# Designing a nanobody against a YbhB/YbcL family protein

The target is a YbhB/YbcL family Raf kinase inhibitor-like protein from Pseudomonadota.

Target sequence: MVVTSPDFAEGQTLALGHAYSGFGCVGSNRSPALSWQPVVGAQSYAVTVFDPDAPGGGWWHWTVANLPASTTSLPAGAGGRRGMLPQGAIQGRNDFGQVGYGGPCPPVGPGHRYVFTVHALSEMTVLVDAATAGPAFKAAIEPATIAQGTLTGLFGR

Starting nanobody, numbered sequentially along the chain: QVQLQESGGGLVQAGGSLRLSCAASGTTVSDNPSGWYRQAPGKEREFVATIYPNGYTRYADSVKGRFTISRDNAKNTVYLQMNSLKPEDTAVYYCAVKYFEDDDKMYWGQGTQVTVSS

Folding the sequences together gives this model.
């Protein structure tokens, strides 16, 4: 599955506008736009953003599921409070403790990888809600995943 | 609803230590990012430290290595241990919580004065 973005390419540094806002981070917390090729047999899609370089086993920046099978893109800012997600889509709780997208806020030092994954699912819905943390969200989508694709951005301070 | 109460401020000699406490109600410190800011007279409020729900901490460069943020989830309280205090640490210290149920609104305590004399 090919995943692309008009906002960044594979291995490219994410613009500051996509970085977290608050507690010493000065980004605008805007989720990047994503596009993907539809998967034959997909009944829904999920999107996750995970930083594997964060201490403690990583950091969940964004989880969303129950995107209708007709969904092939998300606009920039889709992960916000007033984001333009399709009806039925559910966002989980990121590791900042917030629902939706929380952008990069790594410690000063080497940049981190931010892995954007689109998951094609064999189920129309999975059981998640706004209180579902990253590990439980992954566990809910993983058994139904029939294909996935990634796009990795970098960010450092 | 969300209420934050700081305590532990006061007057201390340079090189000394203080521990600030922030008792929270109407929200939980285990589920929401929380931390400390400070404001010296005539200056803008500046970030000091934060602790996230997963336990990860972050510090302003000016306090790193001297200050330690922690929390006690059973007491719903956030702490700031301030060591090796300098006169430039003199400020009103504010507890803050970013509460997701209210559009990630930042809630603030009333502040506690810390004065470091040389």
């Amino acid at each position: 599955m090919v995943v692309t973005s008009p906002d960044f390419a594979e291995g490219q540094t994410l613009a500051l506008g996509h970085a977290y806002s608050g507690f010493g981070c000065v980004g605008s917390n805007r989720s990047p736009a994503l596009s993907w090729q539809p998967v034959v047999g997909a009944q829904s899609y999920a999107v996750t953003v995970f930083d594997p370089d964060a201490p403690g086993g990583g950091w969940w920046h964004w989880t969303v599921a129950n995107l209708p099978a007709s969904t092939t893109s998300l606009p920039a800012g889709a992960g916000g409070r007033r984001g333009m997600l399709p009806q039925g889509a559910i966002q989980g709780r990121n590791d900042f403790g917030q629902v939706g997208y929380g952008g990069p806020c790594p410690p000063v030092g080497p940049g981190h990888r931010y892995v954007f994954t689109v998951h094609a699912l064999s189920e129309m819905t999975v059981l998640v809600d706004a209180a579902t943390a990253g590990p439980a969200f992954k566990a809910a989508i993983e058994p139904a995943t029939i294909a996935q694709g990634t796009l990795t951005g970098l960010f450092g301070r | 609803q969300v209420q934050l109460q700081e305590s532990g401020g006061g007057l201390v000699q340079a090189g000394g230590s203080l521990r600030l406490s922030c008792a929270a109600s109407g929200t939980t410190v285990s589920d929401n990012p929380s931390g400390w800011y400070r404001q010296a007279p005539g200056k803008e409020r500046e970030f000091v430290a934060t602790i996230y729900p997963n336990g990860y901490t972050r510090y302003a460069d000016s306090v790193k290595g001297r200050f330690t943020i922690s929390r006690d989830n059973a007491k719903n309280t956030v702490y700031l241990q301030m060591n090796s205090l300098k006169p430039e640490d003199t400020a009103v210290y504010y507890c803050a919580v970013k509460y997701f149920e209210d559009d990630d609104k930042m809630y603030w305590g009333q502040g506690t004065q810390v004065t470091v004399s040389s």

All structures and outcomes here are computational predictions, and none has been tested in the lab.

## CDR3 and CDR1

Compared with the starting design, does Phe100Glu bind the target better? Yes, predicted binding improves. Phe100, in the binder's CDR3, lies against target Gln98 and Val99. Glutamate keeps the Gln98 contact and forms a salt bridge with target Arg93, so pairing a charge seems more useful here than laying a ring on the surface. This becomes the running best.

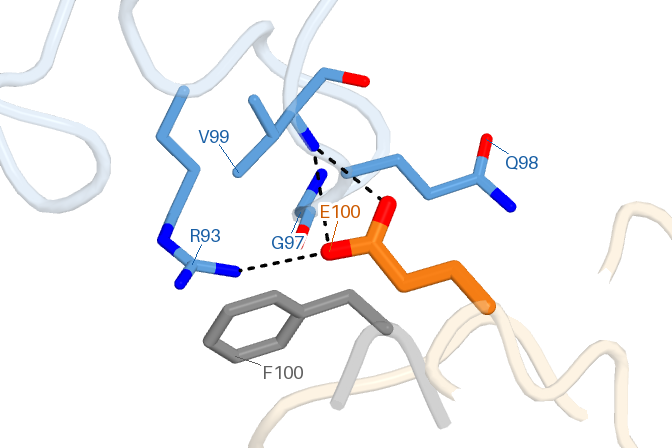
Phe100Glu near target Arg93, Gln98 and Val99, with the old side chain in gray, the new one in orange and target residues in blue. The close-ups each come from a single predicted structure, whose polar contacts are dashed; the description keeps to bonds found in a majority of the models.

Does Pro33Lys improve binding? No, it is predicted to make binding much worse. Pro33, in the binder's CDR1, nestles against target Phe23 and Phe96. The lysine variant cannot be placed reliably on the target, but a long, charged side chain is plausibly a poor fit between those rings.

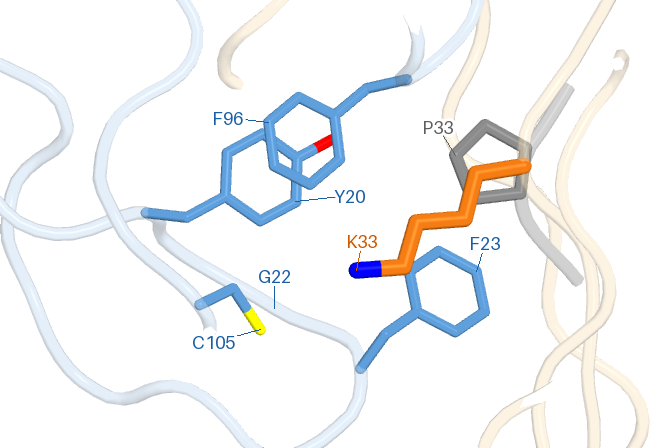
Pro33Lys with target Tyr20, Phe23 and Phe96.

## CDR2 and its CDR3 neighbours

Which way does binding move with Tyr56Asp/Glu101Tyr? Sharply downward in the model. In the binder, Tyr56 of CDR2 rests on target Pro55 and Trp59, while the backbone of Glu101 hydrogen-bonds to target Arg81. No dependable complex emerges for the variant. Losing the ring beside Trp59 could hurt, but either mutation may be responsible.

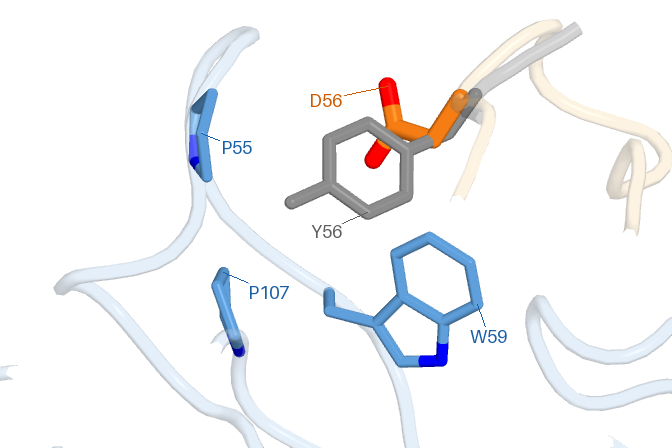
Tyr56Asp with target Pro55, Trp59 and Pro107.

Is Arg58Tyr an improvement on the running best? No, predicted binding declines steeply. The binder's Arg58 hydrogen-bonds to the backbone of target Phe23 but sits near another positive charge, target Arg157. Tyrosine removes that charge, yet leaves the binding mode uncertain. Perhaps this spot cannot accommodate a rigid ring.

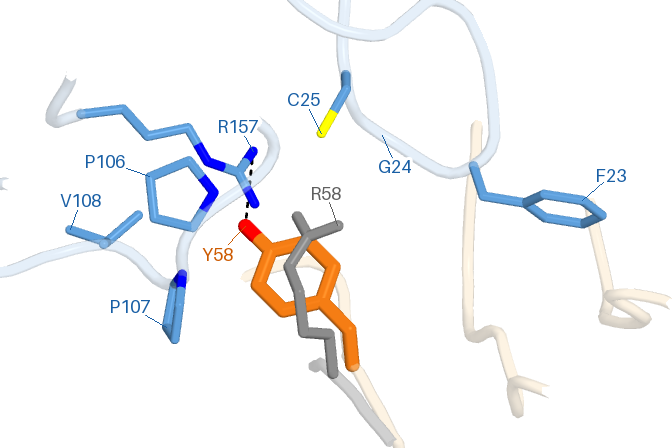
Arg58Tyr with target Phe23, Pro107 and Arg157.

Does Arg58Gln/Asp104Tyr strengthen binding? Yes, according to the prediction. The binder's Gln58 avoids the like-charge pairing with target Arg157 and hydrogen-bonds to the backbone of target Cys105. In CDR3, Asp104 only grazes the target, whereas Tyr104 lies against target Gln98 and hydrogen-bonds to Arg81 and the Val99 backbone. Either change could help, and both are carried forward.

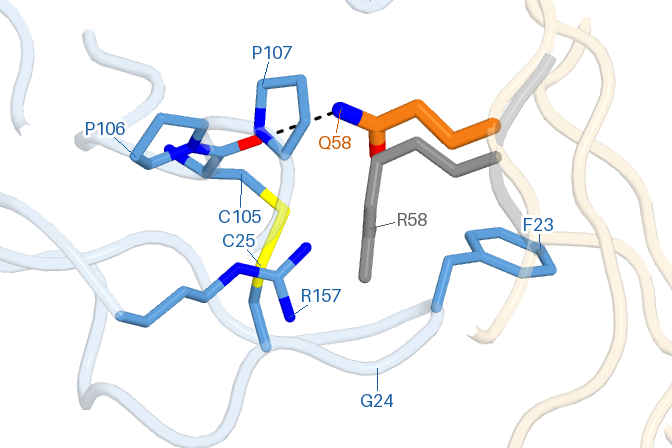
Arg58Gln with target Phe23, Cys105 and Arg157.

## Around target Trp59 and Phe96

In which direction does Tyr52Thr shift binding? The computed shift is strongly downward. Tyr52, in the binder's CDR2, packs against target Trp59 and Phe96. Threonine still reaches both, but probably covers much less of their surface. The salt bridge from binder Glu100 to target Arg93 also disappears.

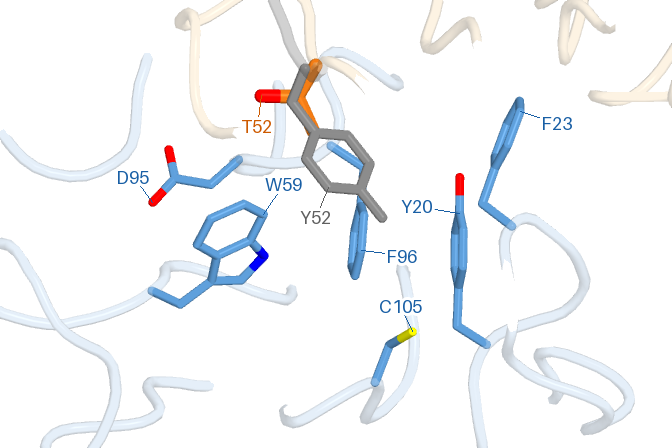
Tyr52Thr with target Phe23, Trp59 and Phe96.

Does the Tyr56Thr version bind better than the running best? No, it is expected to bind far less well. The binder's tyrosine spans target Pro55 and Trp59, while threonine reaches only Trp59. Along with the earlier aspartate variant, this suggests that the position needs a broad side chain.

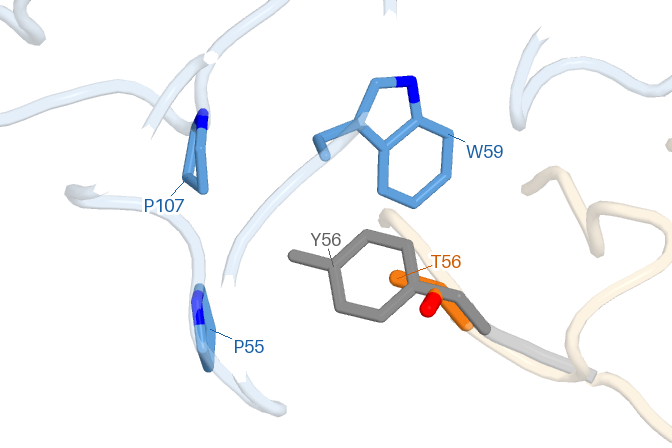
Tyr56Thr with target Pro55, Trp59 and Pro107.

Does Asp31Lys/Tyr52Phe help binding? Yes, modelled binding improves, and the pair joins the running best. In the binder's CDR1, residue 31 merely brushes target Gly97 before and after. Phe52 keeps the packing against target Trp59 and Phe96, while binder Gln58 loses its hydrogen bond. These contacts do not explain the gain. Shedding a hydroxyl may suit the hydrophobic surroundings, but the charge reversal could matter too.

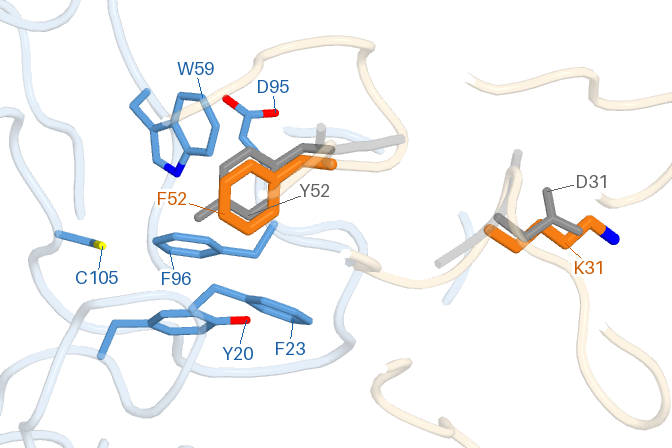
Asp31Lys/Tyr52Phe with target Phe23, Trp59 and Phe96.

Where does Phe52Trp/Tyr104Arg take binding? Downward, the model says. The binder's Trp52 touches more of the target, adding Tyr20, Phe23 and Cys105. However, Arg104 gives up the tyrosine's contacts with target Gln98 and Val99 and brings a positive charge near target Arg82. Binder Lys98 also loses a hydrogen bond to target Tyr20, and binder Glu100 loses its salt bridge. Crowding at 52, repulsion at 104 or both could outweigh the new contacts.

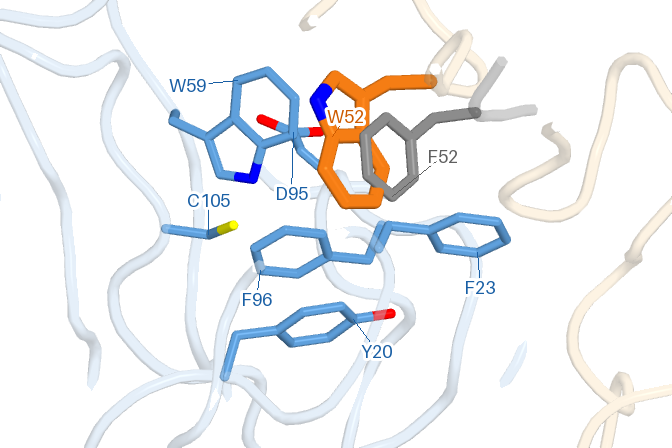
Phe52Trp with target Tyr20, Phe23, Trp59, Phe96 and Cys105.

Does Pro53Gln/Glu100Ser outdo the running best? No, predicted binding falls a long way. Pro53, in the binder's CDR2, sits against target Phe96 and Gly97, and binder Glu100 pairs with target Arg93. The variant has no trustworthy docked structure. Serine cannot form a salt bridge and glutamine may loosen the loop, but their effects cannot be separated.

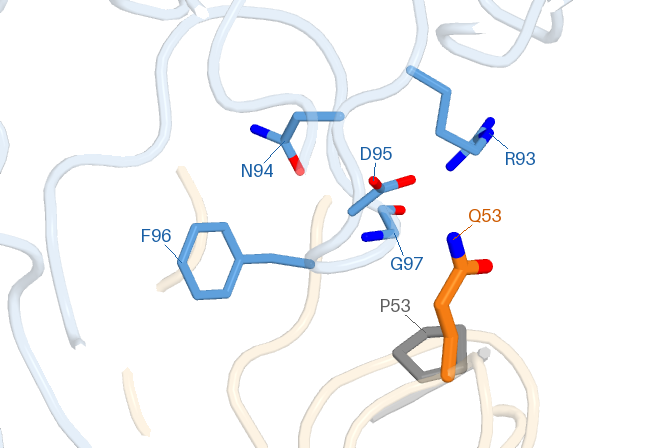
Pro53Gln with target Arg93, Phe96 and Gly97.

## Around target Tyr20 and Phe23

Does Pro33Asp improve binding? No, the model makes it much worse. Like proline, the binder's aspartate touches target Phe23, and it adds a hydrogen bond to target Tyr20. That bond may not repay the cost of putting a charge among aromatic rings or of losing proline's rigidity.

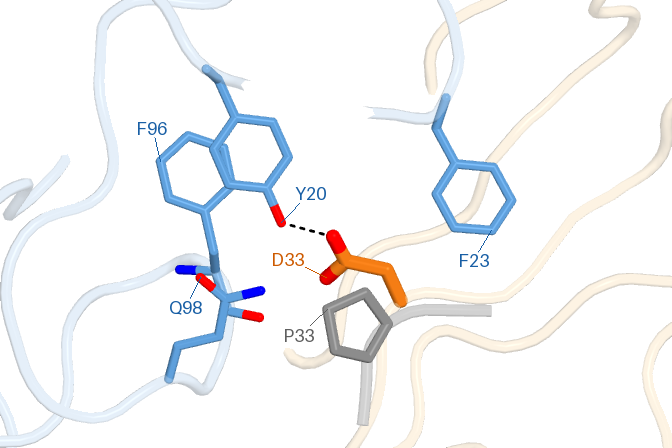
Pro33Asp with target Tyr20, Phe23 and Phe96.

Which way does Pro33Val/Asn54Ser push binding? Far downward, by prediction. The binder's Val33 stays on target Phe23 and also reaches Phe96. In CDR2, Asn54 packs against target Trp59 and hydrogen-bonds to the Asp95 backbone, whereas serine makes only glancing contact with Trp59. Those losses could account for the drop, so valine itself remains unjudged.

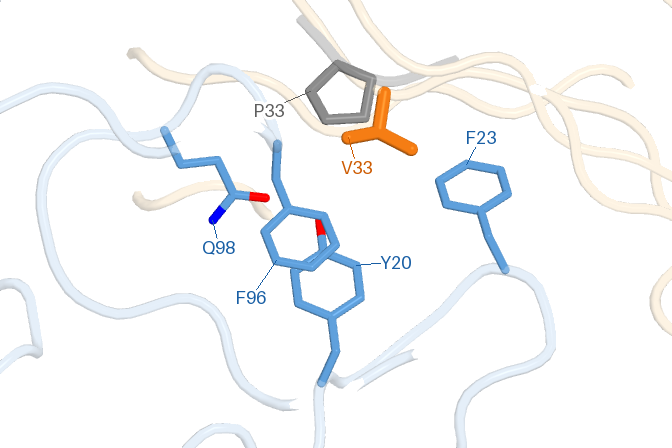
Pro33Val with target Tyr20, Phe23 and Phe96.

Is Lys98Ser a better binder than the running best? No, computed binding declines. Lys98, in the binder's CDR3, lies along target Tyr20 and Phe23 and hydrogen-bonds to Tyr20 and the Ser21 backbone. Serine retains the Phe23 contact and finds a hydrogen bond to target Gln98, but it seems too short to replace lysine's other interactions.

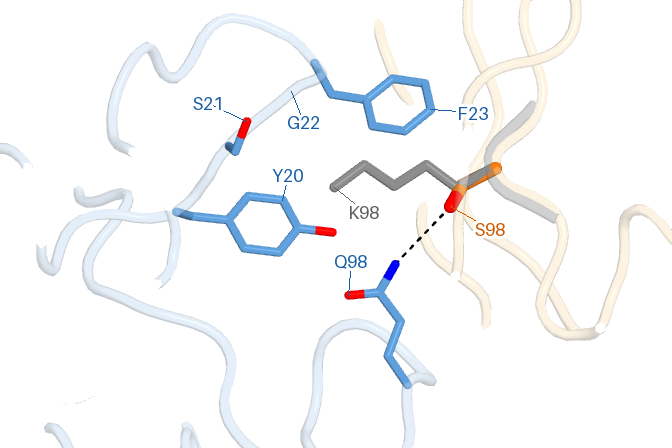
Lys98Ser with target Tyr20, Ser21, Phe23 and Gln98.

Does Lys98Ile tighten binding? No, it is predicted to weaken it greatly. The binder's isoleucine preserves packing against target Tyr20 and Phe23, but cannot make lysine's hydrogen bonds to Tyr20 and Ser21. A new backbone hydrogen bond to target Gln98 and extra contacts elsewhere do not compensate. Taken with the serine result, this suggests that the site wants both reach and a polar tip.

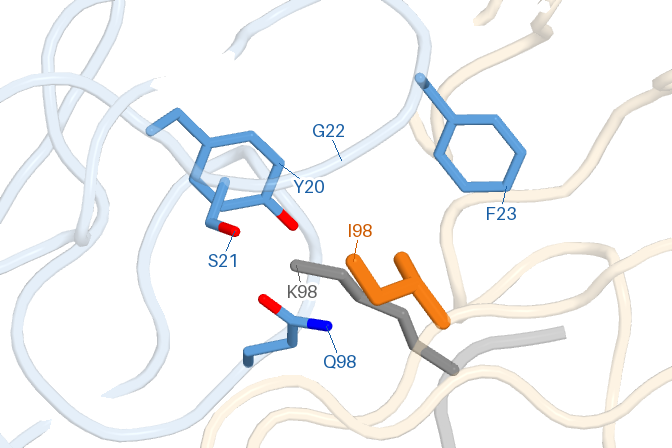
Lys98Ile with target Tyr20, Ser21, Phe23 and Gln98.

## CDR2 beside target Trp59

What is the direction of change with Phe52Asn? Predicted binding deteriorates severely. The binder's Phe52 packs against target Trp59 and Phe96, and with asparagine the model finds no convincing arrangement. As with threonine, a small polar side chain appears to be a poor substitute for the ring.

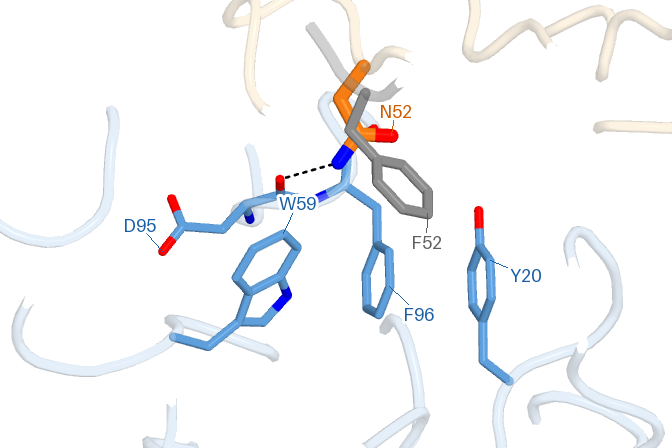
Phe52Asn with target Tyr20, Trp59 and Phe96.

## The whole interface

The best design overall comes from the Asp31Lys/Tyr52Phe step and carries Asp31Lys/Tyr52Phe/Arg58Gln/Phe100Glu/Asp104Tyr. It is predicted to bind far better than the starting nanobody, with a confidently modelled interface.

Its sequence: QVQLQESGGGLVQAGGSLRLSCAASGTTVSKNPSGWYRQAPGKEREFVATIFPNGYTQYADSVKGRFTISRDNAKNTVYLQMNSLKPEDTAVYYCAVKYEEDDYKMYWGQGTQVTVSS

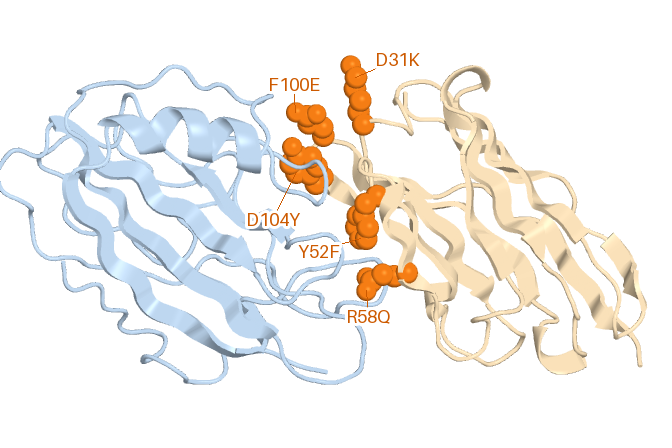
The complete complex, with the target in pale blue, the binder in pale orange and side chains that differ from the start as orange spheres.

## What this target wants

The predictions favor close packing against the target's aromatic residues. Target Phe23 is surrounded by binder Pro33, Tyr37, Phe47, Thr50, Lys98 and Met106. Of these, Pro33 is best left compact and uncharged, and Lys98 supplies a long side chain whose tip hydrogen-bonds to target Tyr20 and Ser21. Target Trp59 and Phe96 favor a six-membered aromatic ring at binder position 52, with Tyr56 also covering Trp59. Binder Pro53 and Asn54 complete this patch, although neither was changed alone.

Around that core, the models favor glutamate at binder position 100 to pair with target Arg93. They also favor neutral glutamine at 58 together with tyrosine at 104, the latter lying against target Gln98 and Val99.

The changes to avoid in the binder are small polar residues at 52 or 56, charges at 33, tyrosine at 58, and short or purely hydrophobic replacements at 98. Positive charges near the target's arginines also look unhelpful, though that evidence comes from paired mutations. Extra contacts are no guarantee: several variants gain them and are still predicted to bind worse.